# An antibody Fv against the GAF domain of PA2567

A lysine projects from a loop of the target, the GAF domain of the cyclic di-GMP phosphodiesterase PA2567 from Pseudomonas aeruginosa. In the starting design, both the heavy chain (HC) and the light chain (LC) of an antibody Fv meet this side chain. All structures and effects on binding described here come from computation, not experiment.

Target sequence: DEVFEEILAAATSYFQTPIALISILDHQRQWFRASIGLDIRQTPRRDSFCAYAILGKGVFEVADATLDPRFRDNPYVQGEPRIRFYAGAPLATAEGLNLGSLCVIDREPRGPLAERDVAMLEHFARLVMA

Starting Fv: VH: QVQLVQSGAEVKKPGASVKVSCKASGYSFAKYVYNWMRQAPGQGLEWMGWIYLLSGKITYADKFQGRVTFTLDTSISTAYMELSRLRSDDTAVYYCARDSSTLGAIEYWGQGTLVTVSS VL: DVVMTQSPLSLPVTLGQPASISCRSSQSSVLNPEVQALHWYLQKPGQSPQLLIYLASYRFSGVPDRFSGSGSGTDFTLKISRVEAEDVGVYYCMQSINGLDTFGQGTKLEIK

Modelled complex:
């Protein structure tokens, strides 16, 4: 969808990350409704960062996935795309049901997002759900 | 380090309102979700709801809908809970707490504020 | 609405012996079979609650390894392999579903 691709282009430009995804979870998998910088279309749910992101109410950040016990043995951290930094904002319905996440991903670690950057990611997520 | 300091104990009459403050320090105030809980004397913990500035979302537990209001003042890094039309069974220790942003767990708790409602 | 039921509600334990606390939810999160949004807290006498276990099985920083959590779906367990005097207090489970948090009733652990 052209709108989602434009939102992701804005996200990669703002965050200066090589990868941005609109990720949707179903029972068994994570699948990408739209993506920049990643050729695969889905992963098993158990390998997703998104499964963690949807548990919270705000942006989920991982500064360096190799240092995080939840992710350091993850196949997408140990192999391509060699994820290091992840930040994801939940894609919530009006009823508060989190369907997936809008996320930005880098192959290099990053420090914590500043407040304005968290707000921007939340804003992109709201645009996706509009 | 991360710290949440709540306002002091309050004594109120039935029908009044109370506003409990929760001042945060040691981190970026607006990035996080603020939860409110209470605990009546000798009873268990009861979740009241949460507020998150950056998404613009507020959720109140059904039991408190219509009587409770959460607000934030970012200029002084303070969260507020106001409970109106107080009853004697609102006597409790009220807690503010910050979650770990994305884990669903409530990681940092204030010291609690005793609110006593008596005639 | 989710109802969280803890068992037992009162747990007298001999110092040095194991303890086990059950938490049962009236609902499970269909969207999160791999990651369980179930957390355990300890409230020591006169203190605010403190996080022990998050996401069913991860120990929070500084929590001794004698504490462990397990479970999935609707049934969760907190275990203490050897109870120490400092473990006295009230244990709560809490589950988050669709942005709504629900605490169990609490389990009071005492040294007998």
């Amino acid at each position: 969808d052209e709108v989602f691709e434009e939102i992701l282009a804005a996200a990669t430009s703002y965050f200066q990350t090589p990868i941005a995804l609109i990720s949707i979870l179903d029972h068994q998998r994570q699948w990408f409704r739209a993506s920049i910088g990643l050729d695969i279309r889905q992963t098993p749910r158990r390998d997703s960062f998104c499964a963690y992101a949807i548990l919270g109410k705000g942006v989920f950040e991982v500064a360096d996935a190799t240092l995080d016990p939840r992710f350091r043995d993850n196949p997408y951290v140990q192999g391509e795309p060699r994820i290091r930094f992840y930040a994801g904002a939940p894609l919530a319905t009006a009823e508060g049901l989190n369907l997936g996440s809008l996320c930005v991903i880098d192959r290099e670690p990053r420090g914590p997002l500043a407040e304005r950057d968290v707000a921007m990611l939340e804003h992109f997520a709201r645009l996706v759900m509009a | 380090q991360v710290q949440l300091v709540q306002s002091g104990a309050e004594v109120k009459k039935p029908g009044a309102s109370v506003k409990v403050s929760c001042k945060a320090s040691g981190y970026s105030f607006a990035k996080y979700v603020y939860n409110w809980m209470r605990q009546a004397p000798g009873q268990g913990l009861e979740w009241m709801g949460w507020i998150y500035l950056l998404s613009g979302k507020i959720t109140y537990a059904d039991k408190f809908q219509g009587r409770v209001t959460f607000t934030l003042d970012t200029s002084i890094s303070t969260a507020y809970m106001e409970l109106s039309r107080l009853r004697s069974d609102d006597t409790a220790v009220y807690y503010c707490a910050r979650d770990s942003s994305t884990l669903g767990a409530i990681e940092y708790w204030g010291q609690g504020t005793l609110v006593t409602v008596s005639s | 609405d989710v109802v969280m039921t803890q068992s037992p509600l009162s747990l007298p334990v001999t110092l040095g012996q194991p303890a086990s606390i059950s938490c049962r939810s009236s609902q499970s999160s269909v969207l999160n079979p791999e990651v369980q949004a179930l957390h355990w807290y300890l409230q020591k006498p006169g203190q605010s609650p403190q996080l022990l276990i998050y996401l069913a099985s991860y120990r929070f920083s500084g929590v001794p390894d004698r504490f462990s959590g397990s479970g999935s779906g609707t049934d969760f367990t907190l275990k203490i392999s050897r109870v120490e005097a400092e473990d006295v207090g009230v244990y709560y489970c809490m589950q988050s579903i669709n942005g709504l948090d629900t605490f169990g009733q609490g389990t009071k652990l005492e040294i007998k």

Numbering is sequential along each chain, not by an antibody scheme. The lysine, target Lys57, lies against HC Val33, Trp50 and Tyr52 and forms a salt bridge with LC Asp101. To one side, HC loops cover the target helix bearing Glu115, Val118 and Glu122. To the other, LC loops meet target Arg45, Arg46, Tyr52, Leu55 and Arg70. Each round is compared with the parent sequence, the best design up to that point.

## The light chain and the target's arginines

Round 1 makes the substitution LC P33D, which is predicted to be neutral. Proline rests against target Arg45, and aspartate keeps that contact while adding a salt bridge. The cost of taking water from both charges may cancel their attraction. The parent sequence is kept.

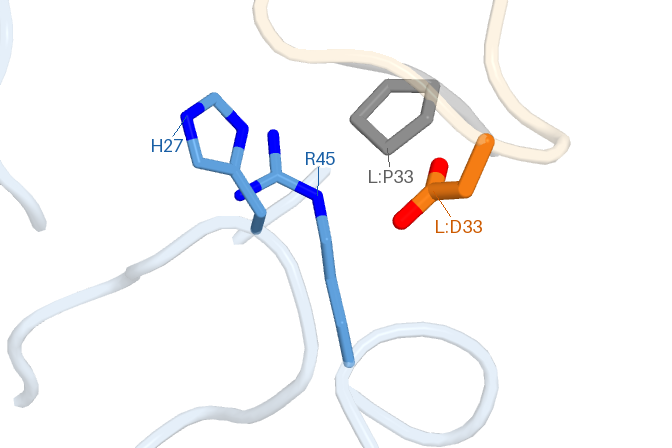
LC P33D beside target His27 and Arg45, with the old side chain gray, the new one orange and target residues blue. Here and below, any dashes link polar atoms that lie close in one sampled model; the description keeps to bonds found in a majority of the models.

Round 2 pairs HC A30Y with LC Y58Q, and the combination is predicted to be strongly deleterious. In the parent sequence, HC Ala30 touches target Glu115 and LC Tyr58 lies against target Arg70. The variant cannot be placed reliably on the target, so there are no new contacts to interpret and neither substitution can be blamed alone. Both are dropped.

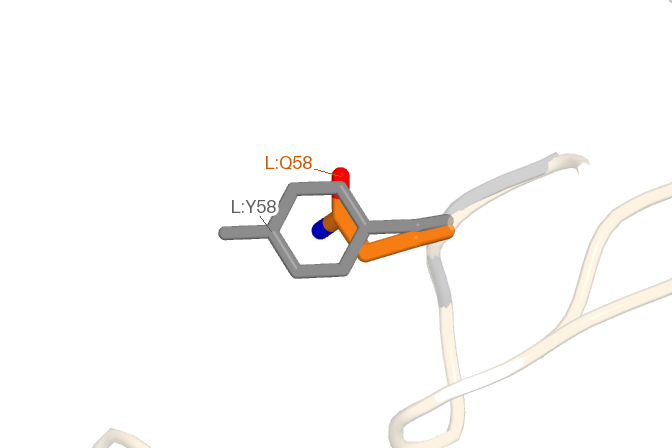
LC Y58Q, with the old binder laid onto the new pose and no target residue near enough to draw.

## The aromatic residues around target Lys57

In round 3, HC W50Q and LC V30T together are predicted to be deleterious. Glutamine still touches target Lys57 and adds a hydrogen bond to it, but HC Val33 loses its contact with the lysine. LC Val30 only grazes target His27, and threonine finds no lasting partner. A broad indole may cover the lysine's hydrocarbon stem better than an amide does, though the pairing leaves this uncertain. Neither is retained.

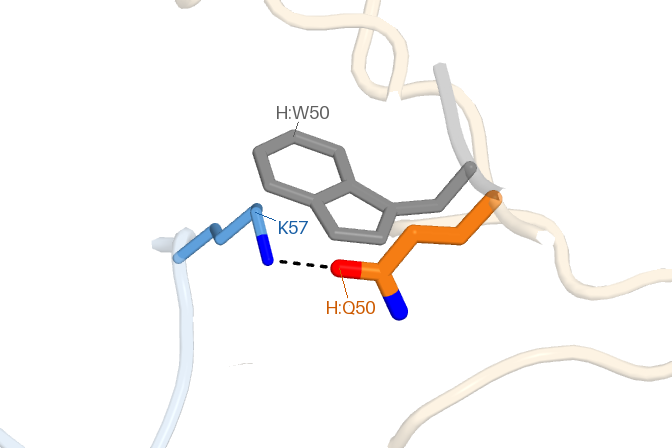
HC W50Q next to target Lys57.

HC Y52H, in round 4, is predicted to be strongly deleterious and is discarded. The tyrosine lies against target Lys57, Gly58 and Glu122 and hydrogen bonds to the glutamate. The shorter histidine scarcely reaches any of them. New backbone hydrogen bonds from HC Phe29 and Ala30 to target Glu115 apparently do not make up the difference.

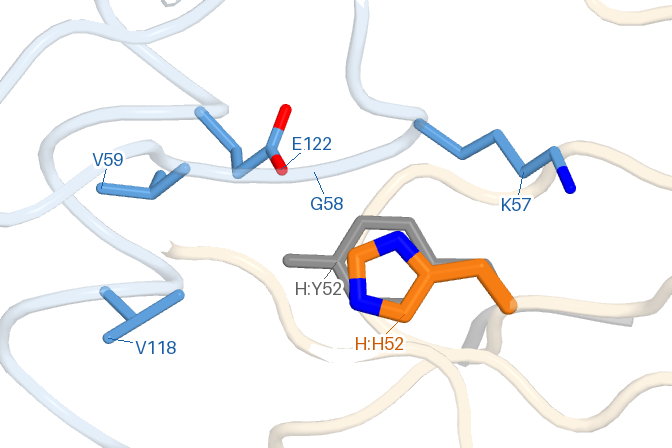
HC Y52H among target Lys57, Gly58, Val59, Val118 and Glu122.

Round 5 combines HC Y52S with HC L103Q, for a predicted neutral effect. Serine holds none of the tyrosine's contacts. In CDR-H3, however, where leucine only brushes target Phe60 and Arg70, glutamine settles against Phe60 and hydrogen bonds to the backbone of target Tyr52. This gain may offset the loss, or serine may simply be easier to accommodate than histidine. The parent sequence stands.

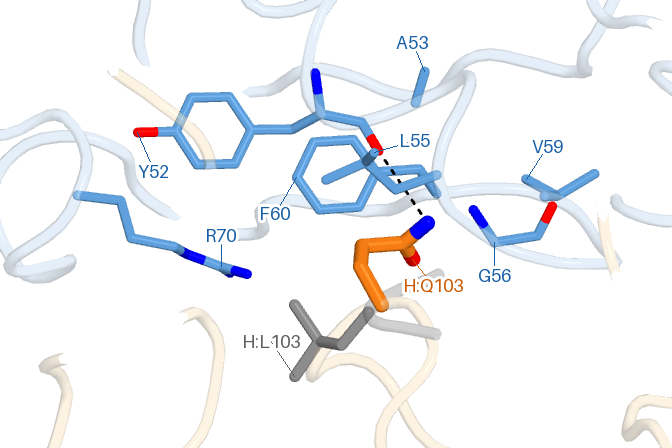
HC L103Q with nearby target residues, including Tyr52, Phe60 and Arg70.

## The edge at target Arg45 and Leu97

LC L31F, the substitution of round 6, is predicted to be neutral. Leucine touches target Leu97, and its backbone hydrogen bonds to target Arg45. Phenylalanine gives up both interactions and leans on target His27 instead. The exchange appears roughly even and is not adopted.

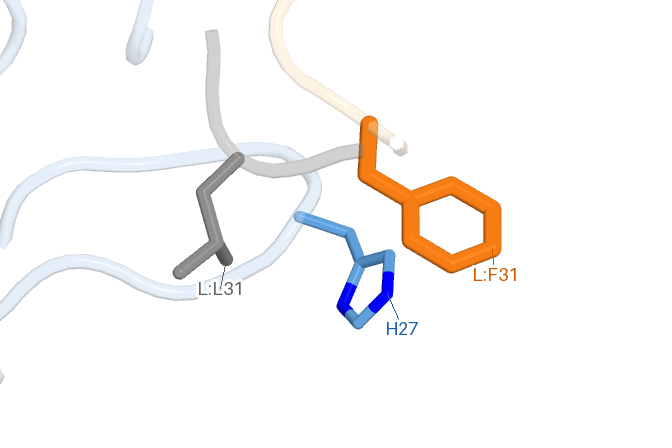
LC L31F near target His27, with the old binder laid onto the new pose.

Round 7 tests LC N98F, predicted to be slightly deleterious. Asparagine sits at the fringe of target Gly96 and Leu97, whereas phenylalanine makes a definite nonpolar contact with Leu97. The contacts do not explain the small setback, and asparagine stays.

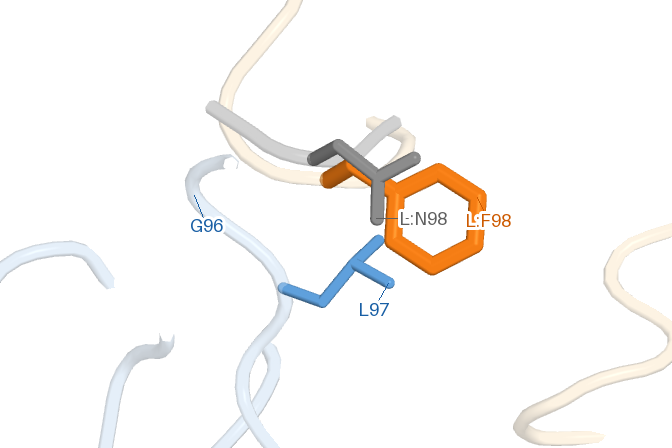
LC N98F beside target Gly96 and Leu97.

The round 8 pair, LC L31R and LC V35L, is predicted to be deleterious. Arginine preserves the contacts of LC Leu31 and adds hydrogen bonds to the backbone of target Asn98 and Leu99, but it brings positive charge close to target Arg45. LC Leu35 touches target Tyr52 and Leu55, as valine does, while LC Asn32 and Pro33 lose packing. Charge repulsion is a plausible cause, although the larger LC Leu35 may contribute. Both are set aside.

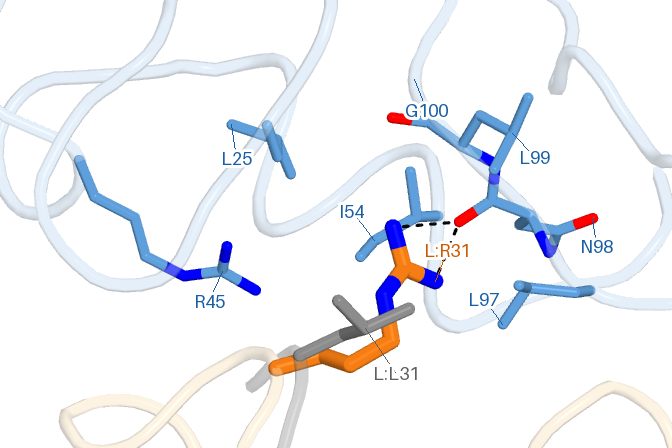
LC L31R with surrounding target residues, including Arg45, Leu97, Asn98 and Leu99.

## The heavy-chain loops, from target Phe60 to Glu115

For HC T102W, in round 9, the prediction is neutral. Threonine makes only glancing contact with target Phe60 and Glu61. Tryptophan lies against Phe60, and its backbone hydrogen bonds to target Arg70. Meanwhile LC Leu31 and Pro33 lose their hold on target Arg45, which may balance the local gain. The parent sequence is unchanged.

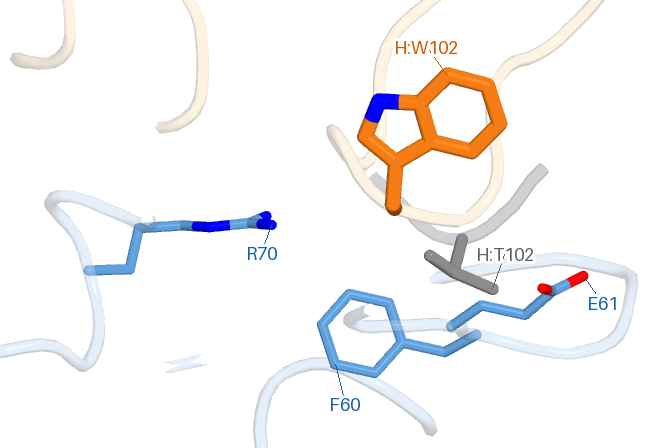
HC T102W near target Phe60, Glu61 and Arg70, with the old binder laid onto the new pose.

Round 10 introduces HC A30H, which is predicted to be deleterious. Histidine keeps alanine's contact with target Glu115 and adds hydrogen bonds through both backbone and side chain. Yet HC Lys31 parts from target Val118, and HC Tyr52 loses its contact with target Lys57 and its hydrogen bond to target Glu122. The bulkier residue seems to gain its bonds at its neighbors' expense, and alanine remains.

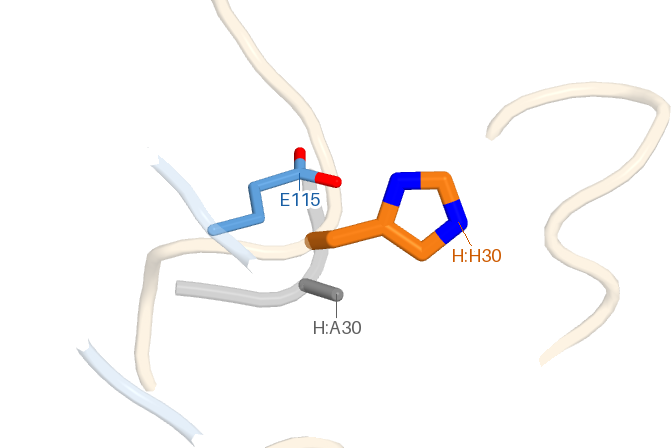
HC A30H next to target Glu115.

Round 11 introduces HC D99L, which is predicted to be strongly beneficial. Both side chains only skim target Lys57, so direct contact does not explain the effect. Elsewhere, HC Thr102 gains a hydrogen bond to the backbone of target Glu61, and LC Tyr54 meets target Arg70. One inference is that a carboxylate forming no salt bridge with the target is costly at the base of CDR-H3, and that leucine helps seat the loop. This variant becomes the parent sequence.

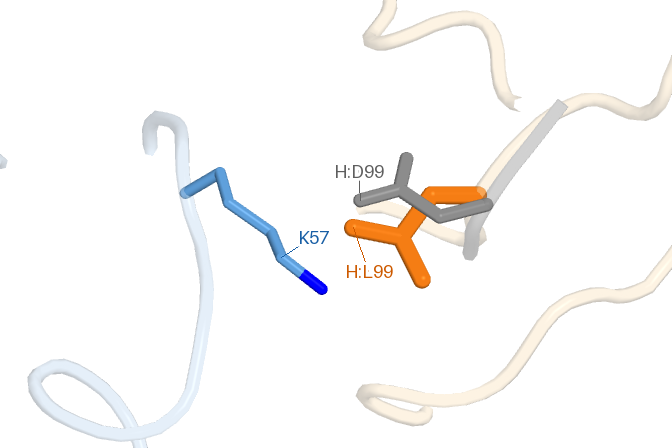
HC D99L next to target Lys57.

HC L54P follows in round 12 and is predicted to be slightly beneficial. Leucine touches target Val118 and Ala119, while proline touches Val118 and Glu122 and keeps the backbone hydrogen bond to target Arg126. The backbones of HC Phe29 and Ala30 also bond to target Glu115. Proline may stiffen CDR-H2 in a shape that suits the helix, and it is carried forward.

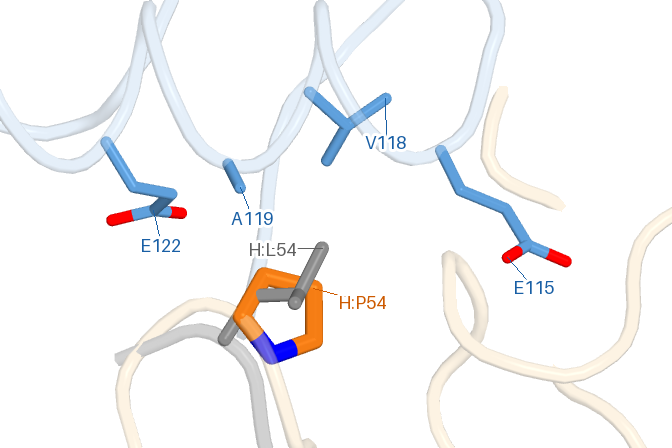
HC L54P against target Glu115, Val118, Ala119 and Glu122.

## The arginine pair and the aromatic patch

In round 13, LC E34D is predicted to be slightly beneficial. Glutamate rests against target Arg46. Aspartate does too, and it adds a salt bridge with target Arg45. Since the charge is unchanged, the shorter side chain probably positions it better. The substitution joins the parent sequence.

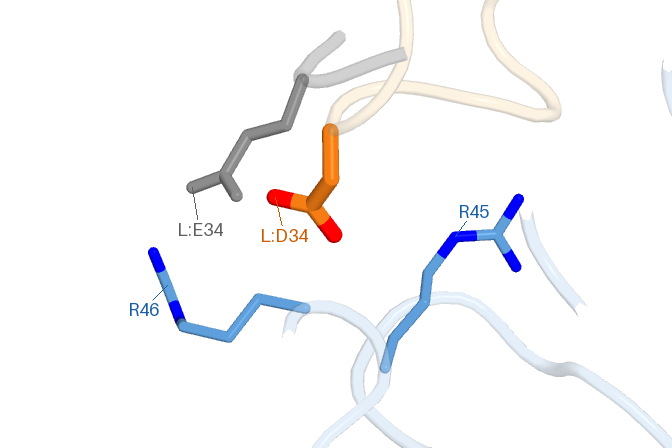
LC E34D beside target Arg45 and Arg46.

Round 14 brings together HC K57R and HC G104L, a pair predicted to be slightly beneficial. HC Lys57 grazes target Gly96, and arginine is similarly peripheral, brushing target Lys57, Ala92, Gly96 and Asn98. HC Gly104 has no stable contact, whereas leucine lies against the rings of target Tyr52 and Phe60. That nonpolar contact offers an explanation, but the two effects are not separated. Both substitutions are kept.

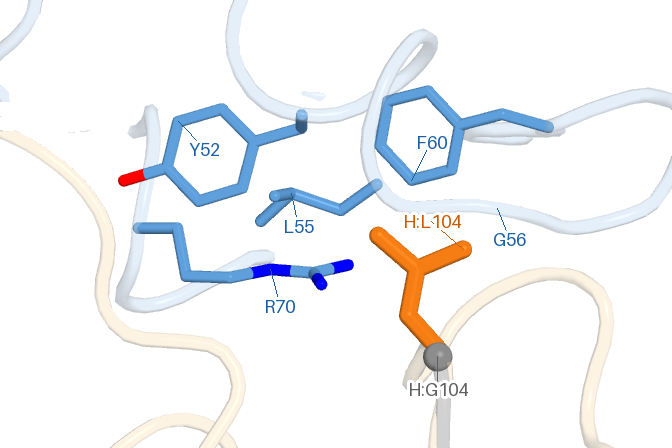
HC G104L among target Tyr52, Leu55, Gly56, Phe60 and Arg70.

## The assembled interface

The best design of the series carries HC L54P, K57R, D99L and G104L with LC E34D. Relative to the start, the set is predicted to be strongly beneficial, and the interface is modelled with confidence. In this model HC Leu99 lies against target Lys57, while LC Asp34 touches target Arg46 without the salt bridge seen in round 13.

Final Fv: VH: QVQLVQSGAEVKKPGASVKVSCKASGYSFAKYVYNWMRQAPGQGLEWMGWIYLPSGRITYADKFQGRVTFTLDTSISTAYMELSRLRSDDTAVYYCARLSSTLLAIEYWGQGTLVTVSS VL: DVVMTQSPLSLPVTLGQPASISCRSSQSSVLNPDVQALHWYLQKPGQSPQLLIYLASYRFSGVPDRFSGSGSGTDFTLKISRVEAEDVGVYYCMQSINGLDTFGQGTKLEIK

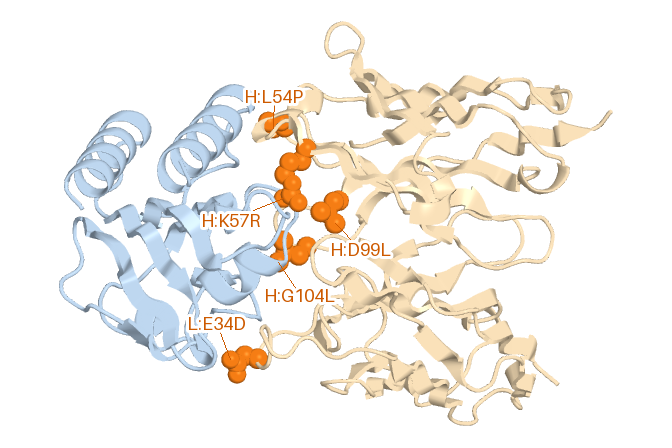
The whole final complex, with the target pale blue, the binder pale orange and side chains that differ from the start as orange spheres.

## What the target asks of a binder

The predictions favor surrounding target Lys57 with nonpolar side chains, HC Val33, Trp50 and Leu99, while LC Asp101 answers its charge. Leucine in place of aspartate at HC 99 gives the largest predicted gain. Along the target helix, they favor a small residue at HC 30, tyrosine over histidine at HC 52 and, modestly, proline at HC 54. HC Lys31 pairs with target Glu61, whose backbone is held by CDR-H3.

In the favored model, aliphatic HC Leu104, LC Val35 and LC Leu55 cover the patch around target Tyr52, and LC Tyr54 and Tyr58 lie against target Arg70. Near target Arg45 and Arg46, a short acidic side chain at LC 34 is slightly preferred.

The predictions argue against bulk at HC 30. Less certainly, because the evidence comes from paired substitutions, they discourage positive charge at LC 31 and glutamine in place of HC Trp50 or LC Tyr58. An added hydrogen bond, salt bridge or aromatic contact does not by itself improve predicted binding, and each should be weighed against what the rest of the interface gives up.